The target is a phage ABA sandwich domain-containing protein from Bacillales, possibly just one domain of it, and the binder is a nanobody of 113 residues. Every structure and outcome here is a prediction, and none rests on measured binding.

Target sequence: MNKTDSIARRILGWKLNRWDRWYDYEKGVFIHDSEFQPEQNLDHAMIIVEKLEEIGFSYTTNGVSEVSFNDVRAKGETLQQAIINAAYSIIEKISITESGRIWRQIC

Starting nanobody: DVQLQASGGGSVQAGGSLRLSCVASQNLDDFFSIGWYRQVPGSQRERVALIWIRANFRAGSVEGRFTISRDNAKNSIYLQMNNLKPEDSAVYYCRARSIQSYWGQGTQVTVSS

Predicted starting complex, target first:
Amino acid sequence: MNKTDSIARRILGWKLNRWDRWYDYEKGVFIHDSEFQPEQNLDHAMIIVEKLEEIGFSYTTNGVSEVSFNDVRAKGETLQQAIINAAYSIIEKISITESGRIWRQIC
Amino acid sequence: DVQLQASGGGSVQAGGSLRLSCVASQNLDDFFSIGWYRQVPGSQRERVALIWIRANFRAGSVEGRFTISRDNAKNSIYLQMNNLKPEDSAVYYCRARSIQSYWGQGTQVTVSS
């Protein structure tokens, strides 16, 4: 599972069915894989940013190649890739601190 | 230089309706998304509704009584608020997001019992 799939599952809360269609249980809609390509489409990458802000992260940028979500920083060759890398780093921190979903409440 | 003009606030009795408007100084297609936020004194701004401009995602509101819509010809985004309650009283802001964020001036909504 690549970084984008991990972000869709762990941050956006989507589930992937056997026909390669993501399902958003909060909104009750299907998202085709081609409709979420954040590596190539900044509009799609901003969906990740909006979700992270909704759950309490503060998004900032440093130039065109570095982004931060609170104290989690990442770089990328594009702004889209920096967003993906930072979001994936959040997932990794949650996994490291055991029950991921309570990491923010512990700190 | 992006400017957003929010309007349509006012006083209304509980059960009433208001429609807020946000007019952008440029074409809405220049943005990724536009949203409505509200804030009561002493609290952080909270998002009430969001509409995606270019991505093929459904517009959404966190309140079933509220509906967000757009009119590209008028560079405008609307928030229709129905069945208003006193707890909806707040300053309402629109925000347009591109590489950076732009905020409109707030418009006060006051709902009396």

Residues are numbered sequentially along each chain, not by an antibody scheme. The starting design sits against an acidic target helix. The binder's Arg47 (framework), Arg54 (CDR2), and Arg95 and Arg97 (CDR3) form salt bridges that between them cover the target's Asp43, Glu50, Glu53 and Glu54. The binder's Ser33 hydrogen bonds to Glu50, while its Phe32, Leu50 and Trp52 lie along the helix, which also offers the nonpolar Leu42, Met46 and Ile47. At the edge of the site, the binder's Asn56, Phe57 and Arg58 reach neighbouring loops and a strand. Each substitution is made in the binder, on the running best, which at first is this design.

Q: What happens with Phe57 to Val and Arg58 to Thr, both in CDR2?

A: The modelled interaction gets far weaker, and the variant is dropped. Phe57 had rested against the target's Trp14, Ile31 and Ile47, and Arg58 against Val29. With two shorter, branched side chains there, the nanobody has no reliable placement, and the effects of the two substitutions cannot be separated.

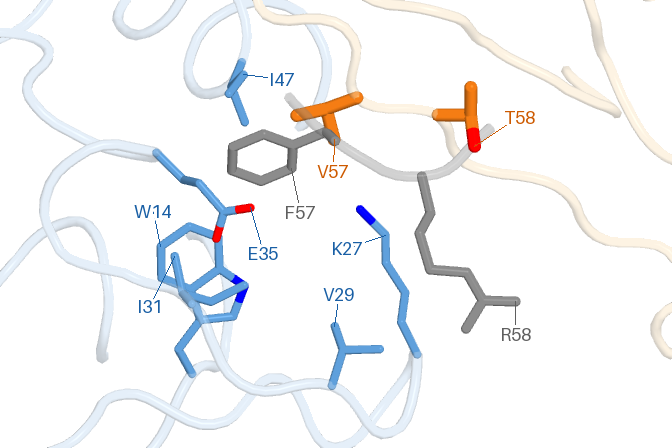
Phe57 to Val and Arg58 to Thr near the target's Trp14, Val29, Ile31 and Ile47, with old side chains in gray, new ones in orange and target residues in blue. Dashes in these pictures mark polar contacts in a single prediction; the text goes by what most predictions agree on, which may be fewer bonds.

Q: How does Ser33 to Arg, in CDR1, fare?

A: It greatly weakens the modelled interaction, so Ser33 stays. Serine had hydrogen bonded to the target's Glu50. Arginine might seem a natural partner for glutamate, yet no dependable pose emerges. Several binder side chains already surround Glu50, and there is probably too little room for another long, charged one.

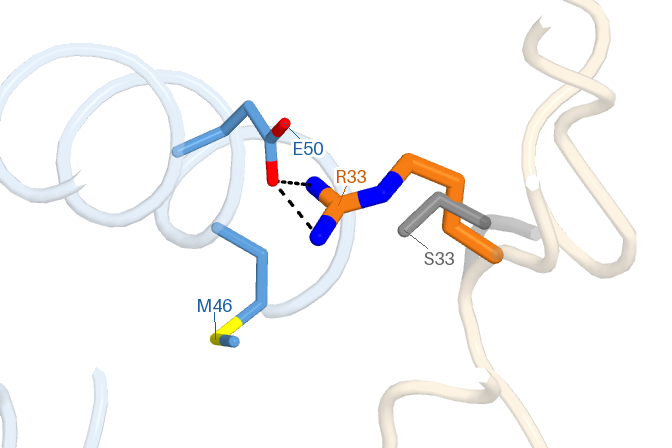
Ser33 to Arg beside the target's Met46 and Glu50.

Q: What does Arg58 to Ile do on its own?

A: The modelled interaction is much weaker, and the running best stands. Arg58 had leaned on Val29 in a target strand. Isoleucine could suit that nonpolar neighbour in principle, but the complex becomes uncertain. A short side chain that branches near the backbone may lack the reach or shape needed here.

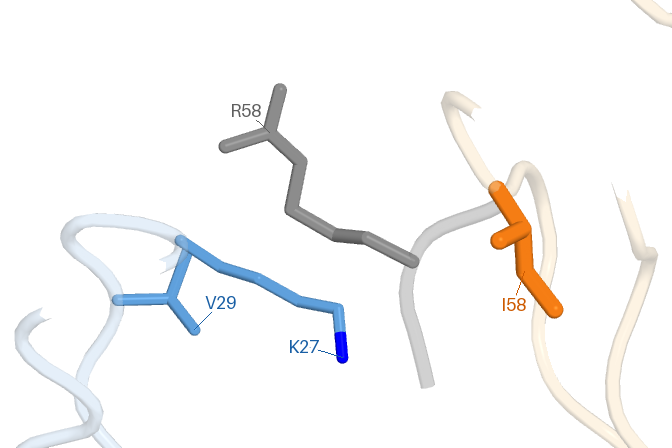
Arg58 to Ile, laid onto the earlier design's pose, near the target's Lys27 and Val29.

Q: What comes of Phe57 to Pro?

A: The modelled interaction gets stronger, and this variant becomes the running best. Proline gives up the phenyl ring's packing with the target's Trp14, Ile31 and Ile47 and makes no consistent contact of its own. The binder's Arg97 also stops packing against Met46. These contacts do not explain the gain; perhaps proline's restricted backbone holds CDR2 in a favorable shape.

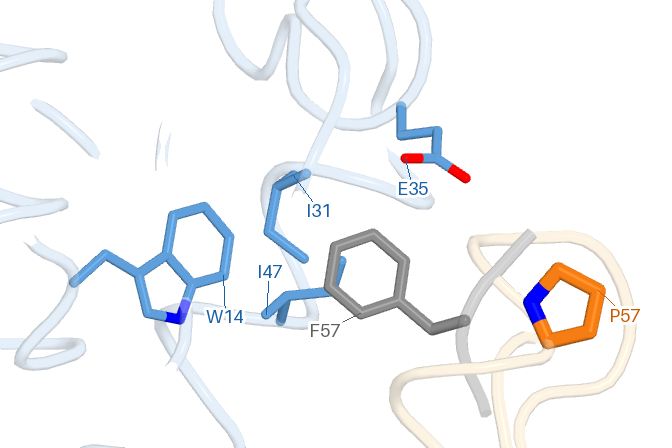
Phe57 to Pro near the target's Trp14, Ile31, Glu35 and Ile47.

Q: With Pro57 in place, what is the effect of Ile99 to Tyr in CDR3?

A: A weaker modelled interaction results, so Ile99 is kept. Isoleucine had touched the target's Gly63, whereas tyrosine lies against Leu42. The larger ring finds a hydrophobic partner, but that apparently fails to compensate for the fit it replaces.

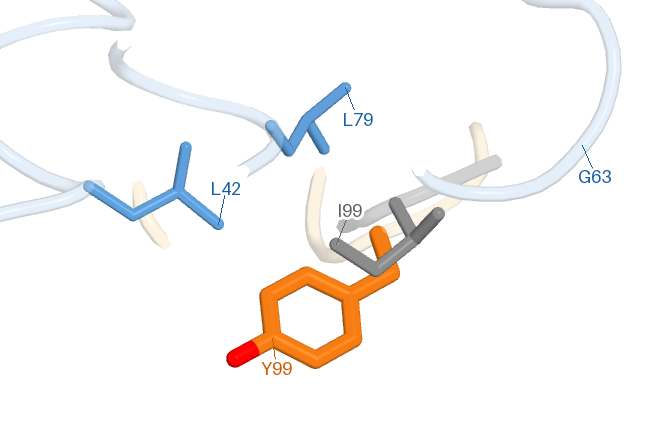
Ile99 to Tyr near the target's Leu42, Gly63 and Leu79.

Q: What about Phe32 to Thr in CDR1, together with Ala55 to Arg in CDR2?

A: The pair makes the modelled interaction far weaker and is discarded. Phe32 had covered the target's Leu42, Asp43 and Met46, and Ala55 had sat against Asp43. No trustworthy arrangement remains. Threonine offers much less nonpolar surface, and a new arginine could crowd the binder's Arg54, which already pairs with Asp43. Either could be responsible.

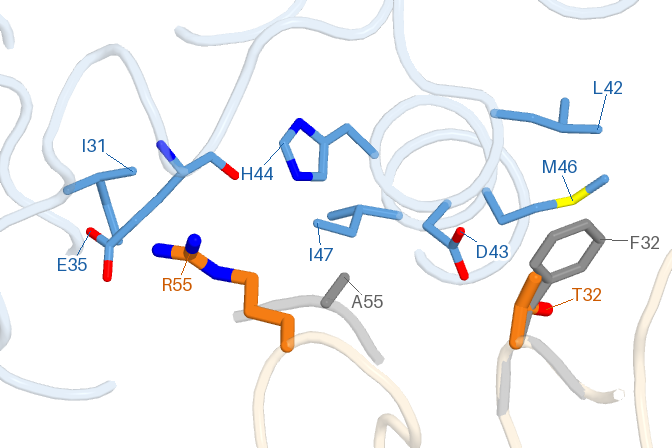
Phe32 to Thr and Ala55 to Arg, laid onto the earlier design's pose, by the target's Leu42, Asp43, His44 and Met46.

Q: How do Phe32 to Leu and Arg58 to His perform together?

A: The modelled interaction weakens sharply, and neither is kept. Leucine preserves the hydrophobic character at position 32 but lacks the flat ring that lay on the target's Leu42, Asp43 and Met46. In the running best, Arg58 forms a salt bridge with the target's Glu35, which a shorter, mostly neutral histidine is unlikely to match. The pose is too uncertain to show which matters more.

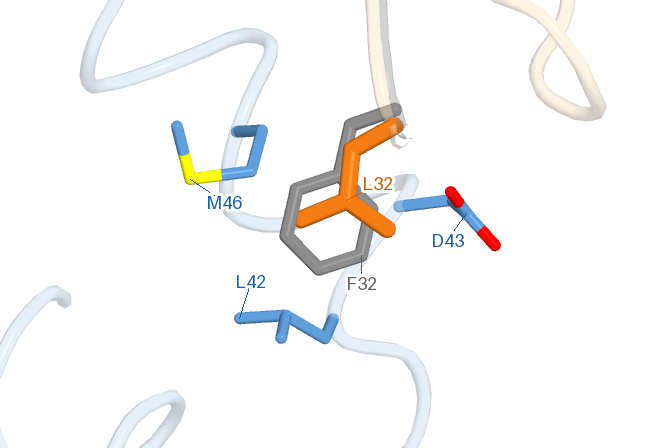
Phe32 to Leu beside the target's Leu42, Asp43 and Met46.

Q: What follows from Arg54 to Asn in CDR2 and Arg97 to Met in CDR3?

A: The modelled interaction is far weaker, with no convincing pose, so both arginines stay. Arg54 had packed against the target's Asp43 and formed a salt bridge with it, while Arg97 had bridged to Glu50 and Glu53. Neutral replacements cannot make those ion pairs, a plausible cost on so acidic a helix, though each one's share is unknown.

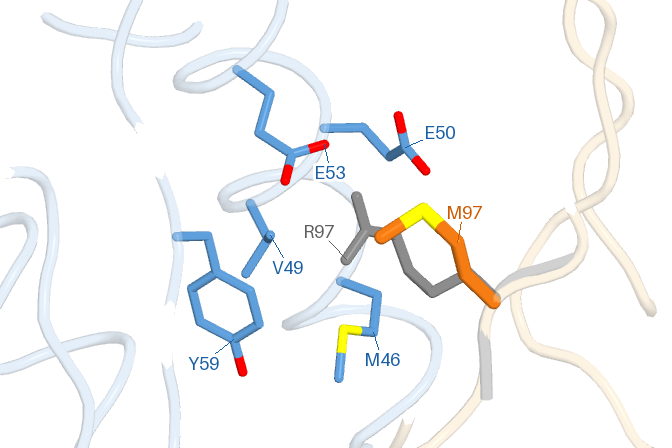
Arg97 to Met, laid onto the earlier design's pose, near the target's Met46, Glu50 and Glu53.

Q: What happens when Phe32 to Leu is paired with Ala55 to Thr?

A: This variant is set aside with a much weaker modelled interaction. The original residues met the target's Leu42, Asp43 and Met46, but the new ones cannot be placed with confidence. Losing the ring may be the cause, or threonine's hydroxyl may fit poorly where alanine touched Asp43.

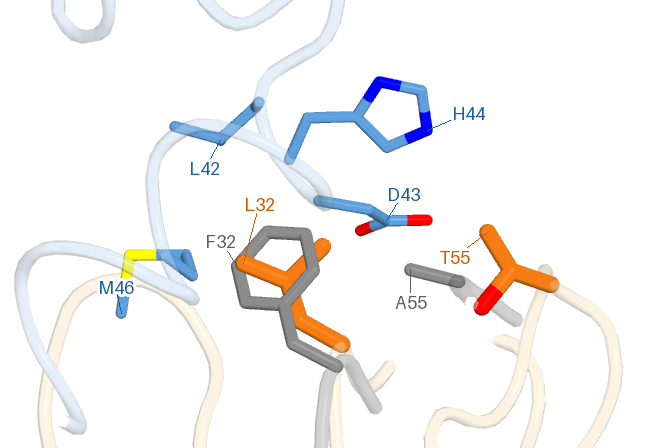
Phe32 to Leu and Ala55 to Thr near the target's Leu42, Asp43, His44 and Met46.

Q: And Phe32 to Leu with Leu50 to Met in CDR2?

A: The modelled interaction again falls a long way, leaving the running best unchanged. Leu50 had packed against the target's Glu50, and methionine is a fairly mild replacement, yet the nanobody finds no settled position. Every variant lacking Phe32 has behaved this way, which suggests its ring matters over Leu42 and Met46, although each also carried a second substitution.

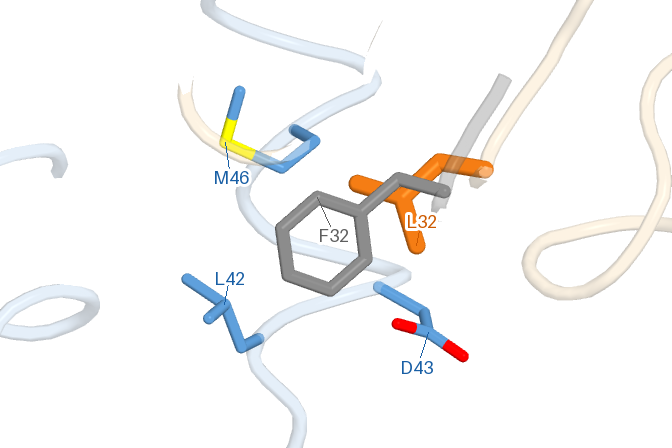
Phe32 to Leu against the target's Leu42, Asp43 and Met46.

Q: What do Arg97 to Lys and Ile99 to Val do in CDR3?

A: Together they leave the modelled interaction far weaker and are not adopted. The pose becomes unreliable even though both are conservative. Lysine keeps the charge but lacks the broad guanidinium group with which Arg97 engaged the target's Glu50 and Glu53, and valine shortens the side chain that reached Gly63. Either small difference might matter.

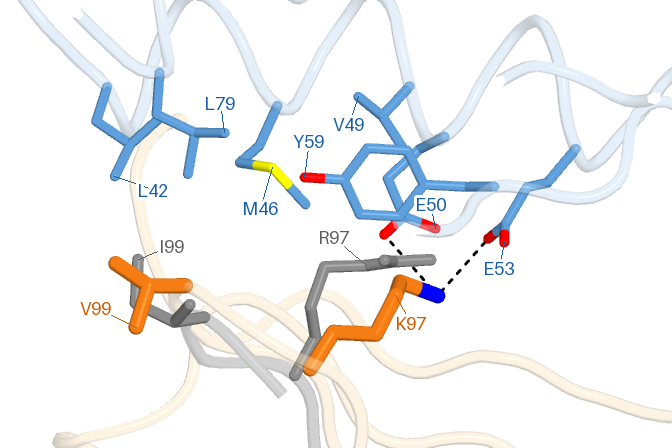
Arg97 to Lys and Ile99 to Val near the target's Leu42, Met46, Glu50 and Glu53.

Q: What is the result of Trp52 to Tyr and Ala55 to Ile, both in CDR2?

A: The modelled interaction strengthens, and both substitutions join Pro57 in the running best. Tyr52 keeps the packing on the target's Ile47 and Glu50 but lets go of Met46. Where alanine touched only Asp43, Ile55 also reaches His44 and Ile47. That broader coverage of the helix is a likely contributor, though the smaller ring at position 52 may help too.

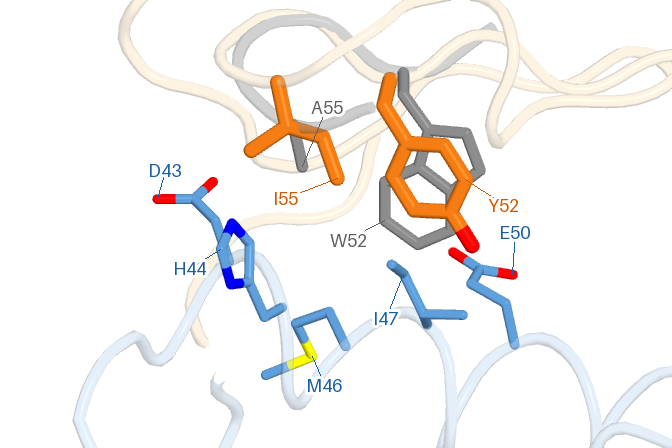
Trp52 to Tyr and Ala55 to Ile along the target's Asp43, His44, Met46, Ile47 and Glu50.

Q: How does Tyr52 to Trp with Ile55 to Pro compare?

A: It gives a far weaker modelled interaction, so Tyr52 and Ile55 remain. They had spanned the target's Asp43, His44, Ile47 and Glu50, and now no clear pose is found. This variant differs from the previous running best only by proline in place of Ala55, which points to the proline. It probably distorts the loop at this position.

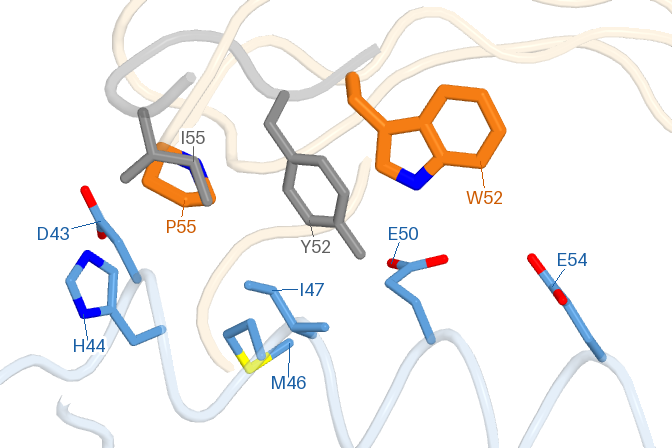
Tyr52 to Trp and Ile55 to Pro near the target's Asp43, His44, Ile47 and Glu50.

Q: What happens with Tyr52 to Phe and Arg58 to Tyr?

A: The modelled interaction is about the same, and the running best is retained. Phe52 holds the target's Ile47 and Glu50 and adds Met46. Arg58, which by now only grazes Lys27, Val29 and Phe30, gives way to a ring that rests on Lys27. Both substitutions may be neutral, or their effects may cancel.

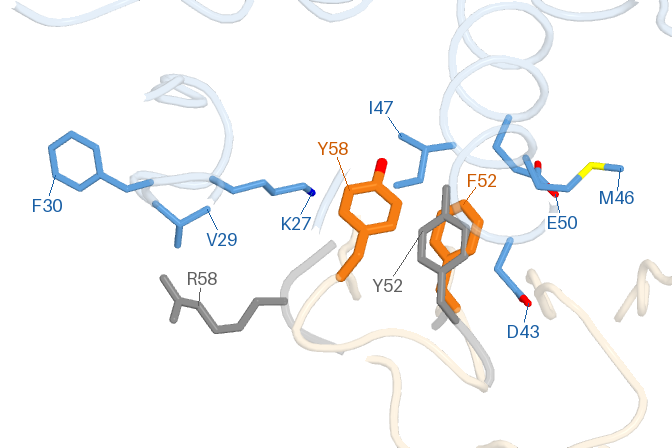
Tyr52 to Phe and Arg58 to Tyr near the target's Lys27, Val29, Met46, Ile47 and Glu50.

Q: What about Ser33 to Thr with Arg58 to Tyr?

A: A stronger modelled interaction makes this the new running best. Thr33 keeps the hydrogen bond to the target's Glu50 and, with its extra methyl group, also packs against it. Tyr58 replaces glancing contacts with packing on Lys27 and Val29. The binder's Arg95 gains a salt bridge to Glu50, while Arg97 loses its packing there. Both new side chains appear to fit more snugly, but neither is tested alone.

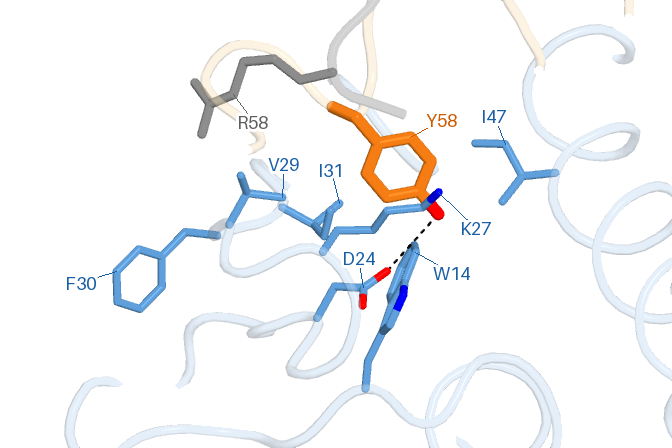
Arg58 to Tyr among the target's Trp14, Lys27, Val29, Phe30 and Ile31.

Q: What does Ile55 to Val do?

A: The modelled interaction gets weaker, so Ile55 stays. Valine still touches the target's Asp43 but no longer reaches His44 or Ile47. The binder's Tyr58 picks up a contact with Ile47, apparently without making up the loss. Since this substitution stands alone, it supports the idea that isoleucine's extra length is useful.

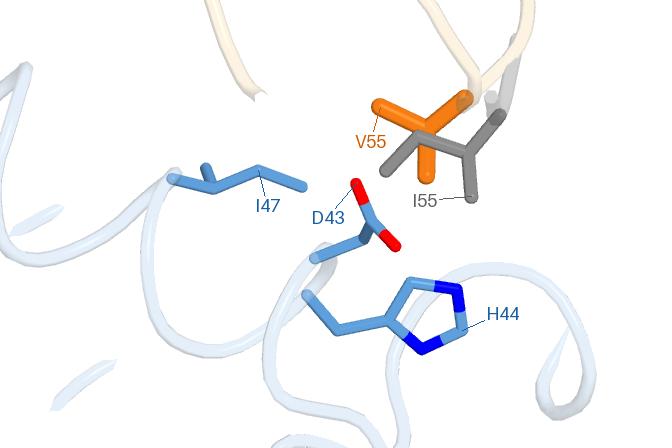
Ile55 to Val beside the target's Asp43, His44 and Ile47.

The best design overall carries Ser33 to Thr, Trp52 to Tyr, Ala55 to Ile, Phe57 to Pro and Arg58 to Tyr. Its modelled interaction is far stronger than that of the start, and its interface is predicted with confidence, with Pro57 now resting against the target's Ile47.

Final nanobody: DVQLQASGGGSVQAGGSLRLSCVASQNLDDFFTIGWYRQVPGSQRERVALIYIRINPYAGSVEGRFTISRDNAKNSIYLQMNNLKPEDSAVYYCRARSIQSYWGQGTQVTVSS

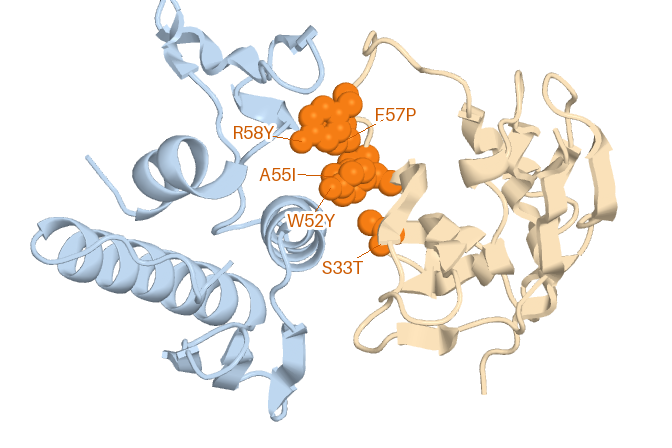
The whole final complex, with the target in pale blue, the binder in pale orange and the side chains that differ from the start as orange spheres.

For this target, the predictions favor a binder that meets the acidic helix with arginines: Arg54 for the target's Asp43, Arg47 for Glu50 and Glu54, and Arg95 and Arg97 for Glu50 and Glu53. Close to Glu50, they favor a small hydroxyl-bearing residue at binder position 33, with Leu50 packed alongside.

Around those charges, they favor well-fitted packing. That means Phe32 over the target's Leu42 and Met46, an aromatic ring at position 52 over Ile47 and Glu50, and isoleucine at 55, long enough to reach His44 and Ile47. At the edge, proline suits position 57, and tyrosine at 58 fits against the target's Lys27 and Val29.

The predictions argue against arginine at binder position 33, proline or valine at 55, isoleucine at 58 and tyrosine at 99. Replacing Phe32, Arg54 or Arg97 also looks risky, although that evidence comes only from paired substitutions.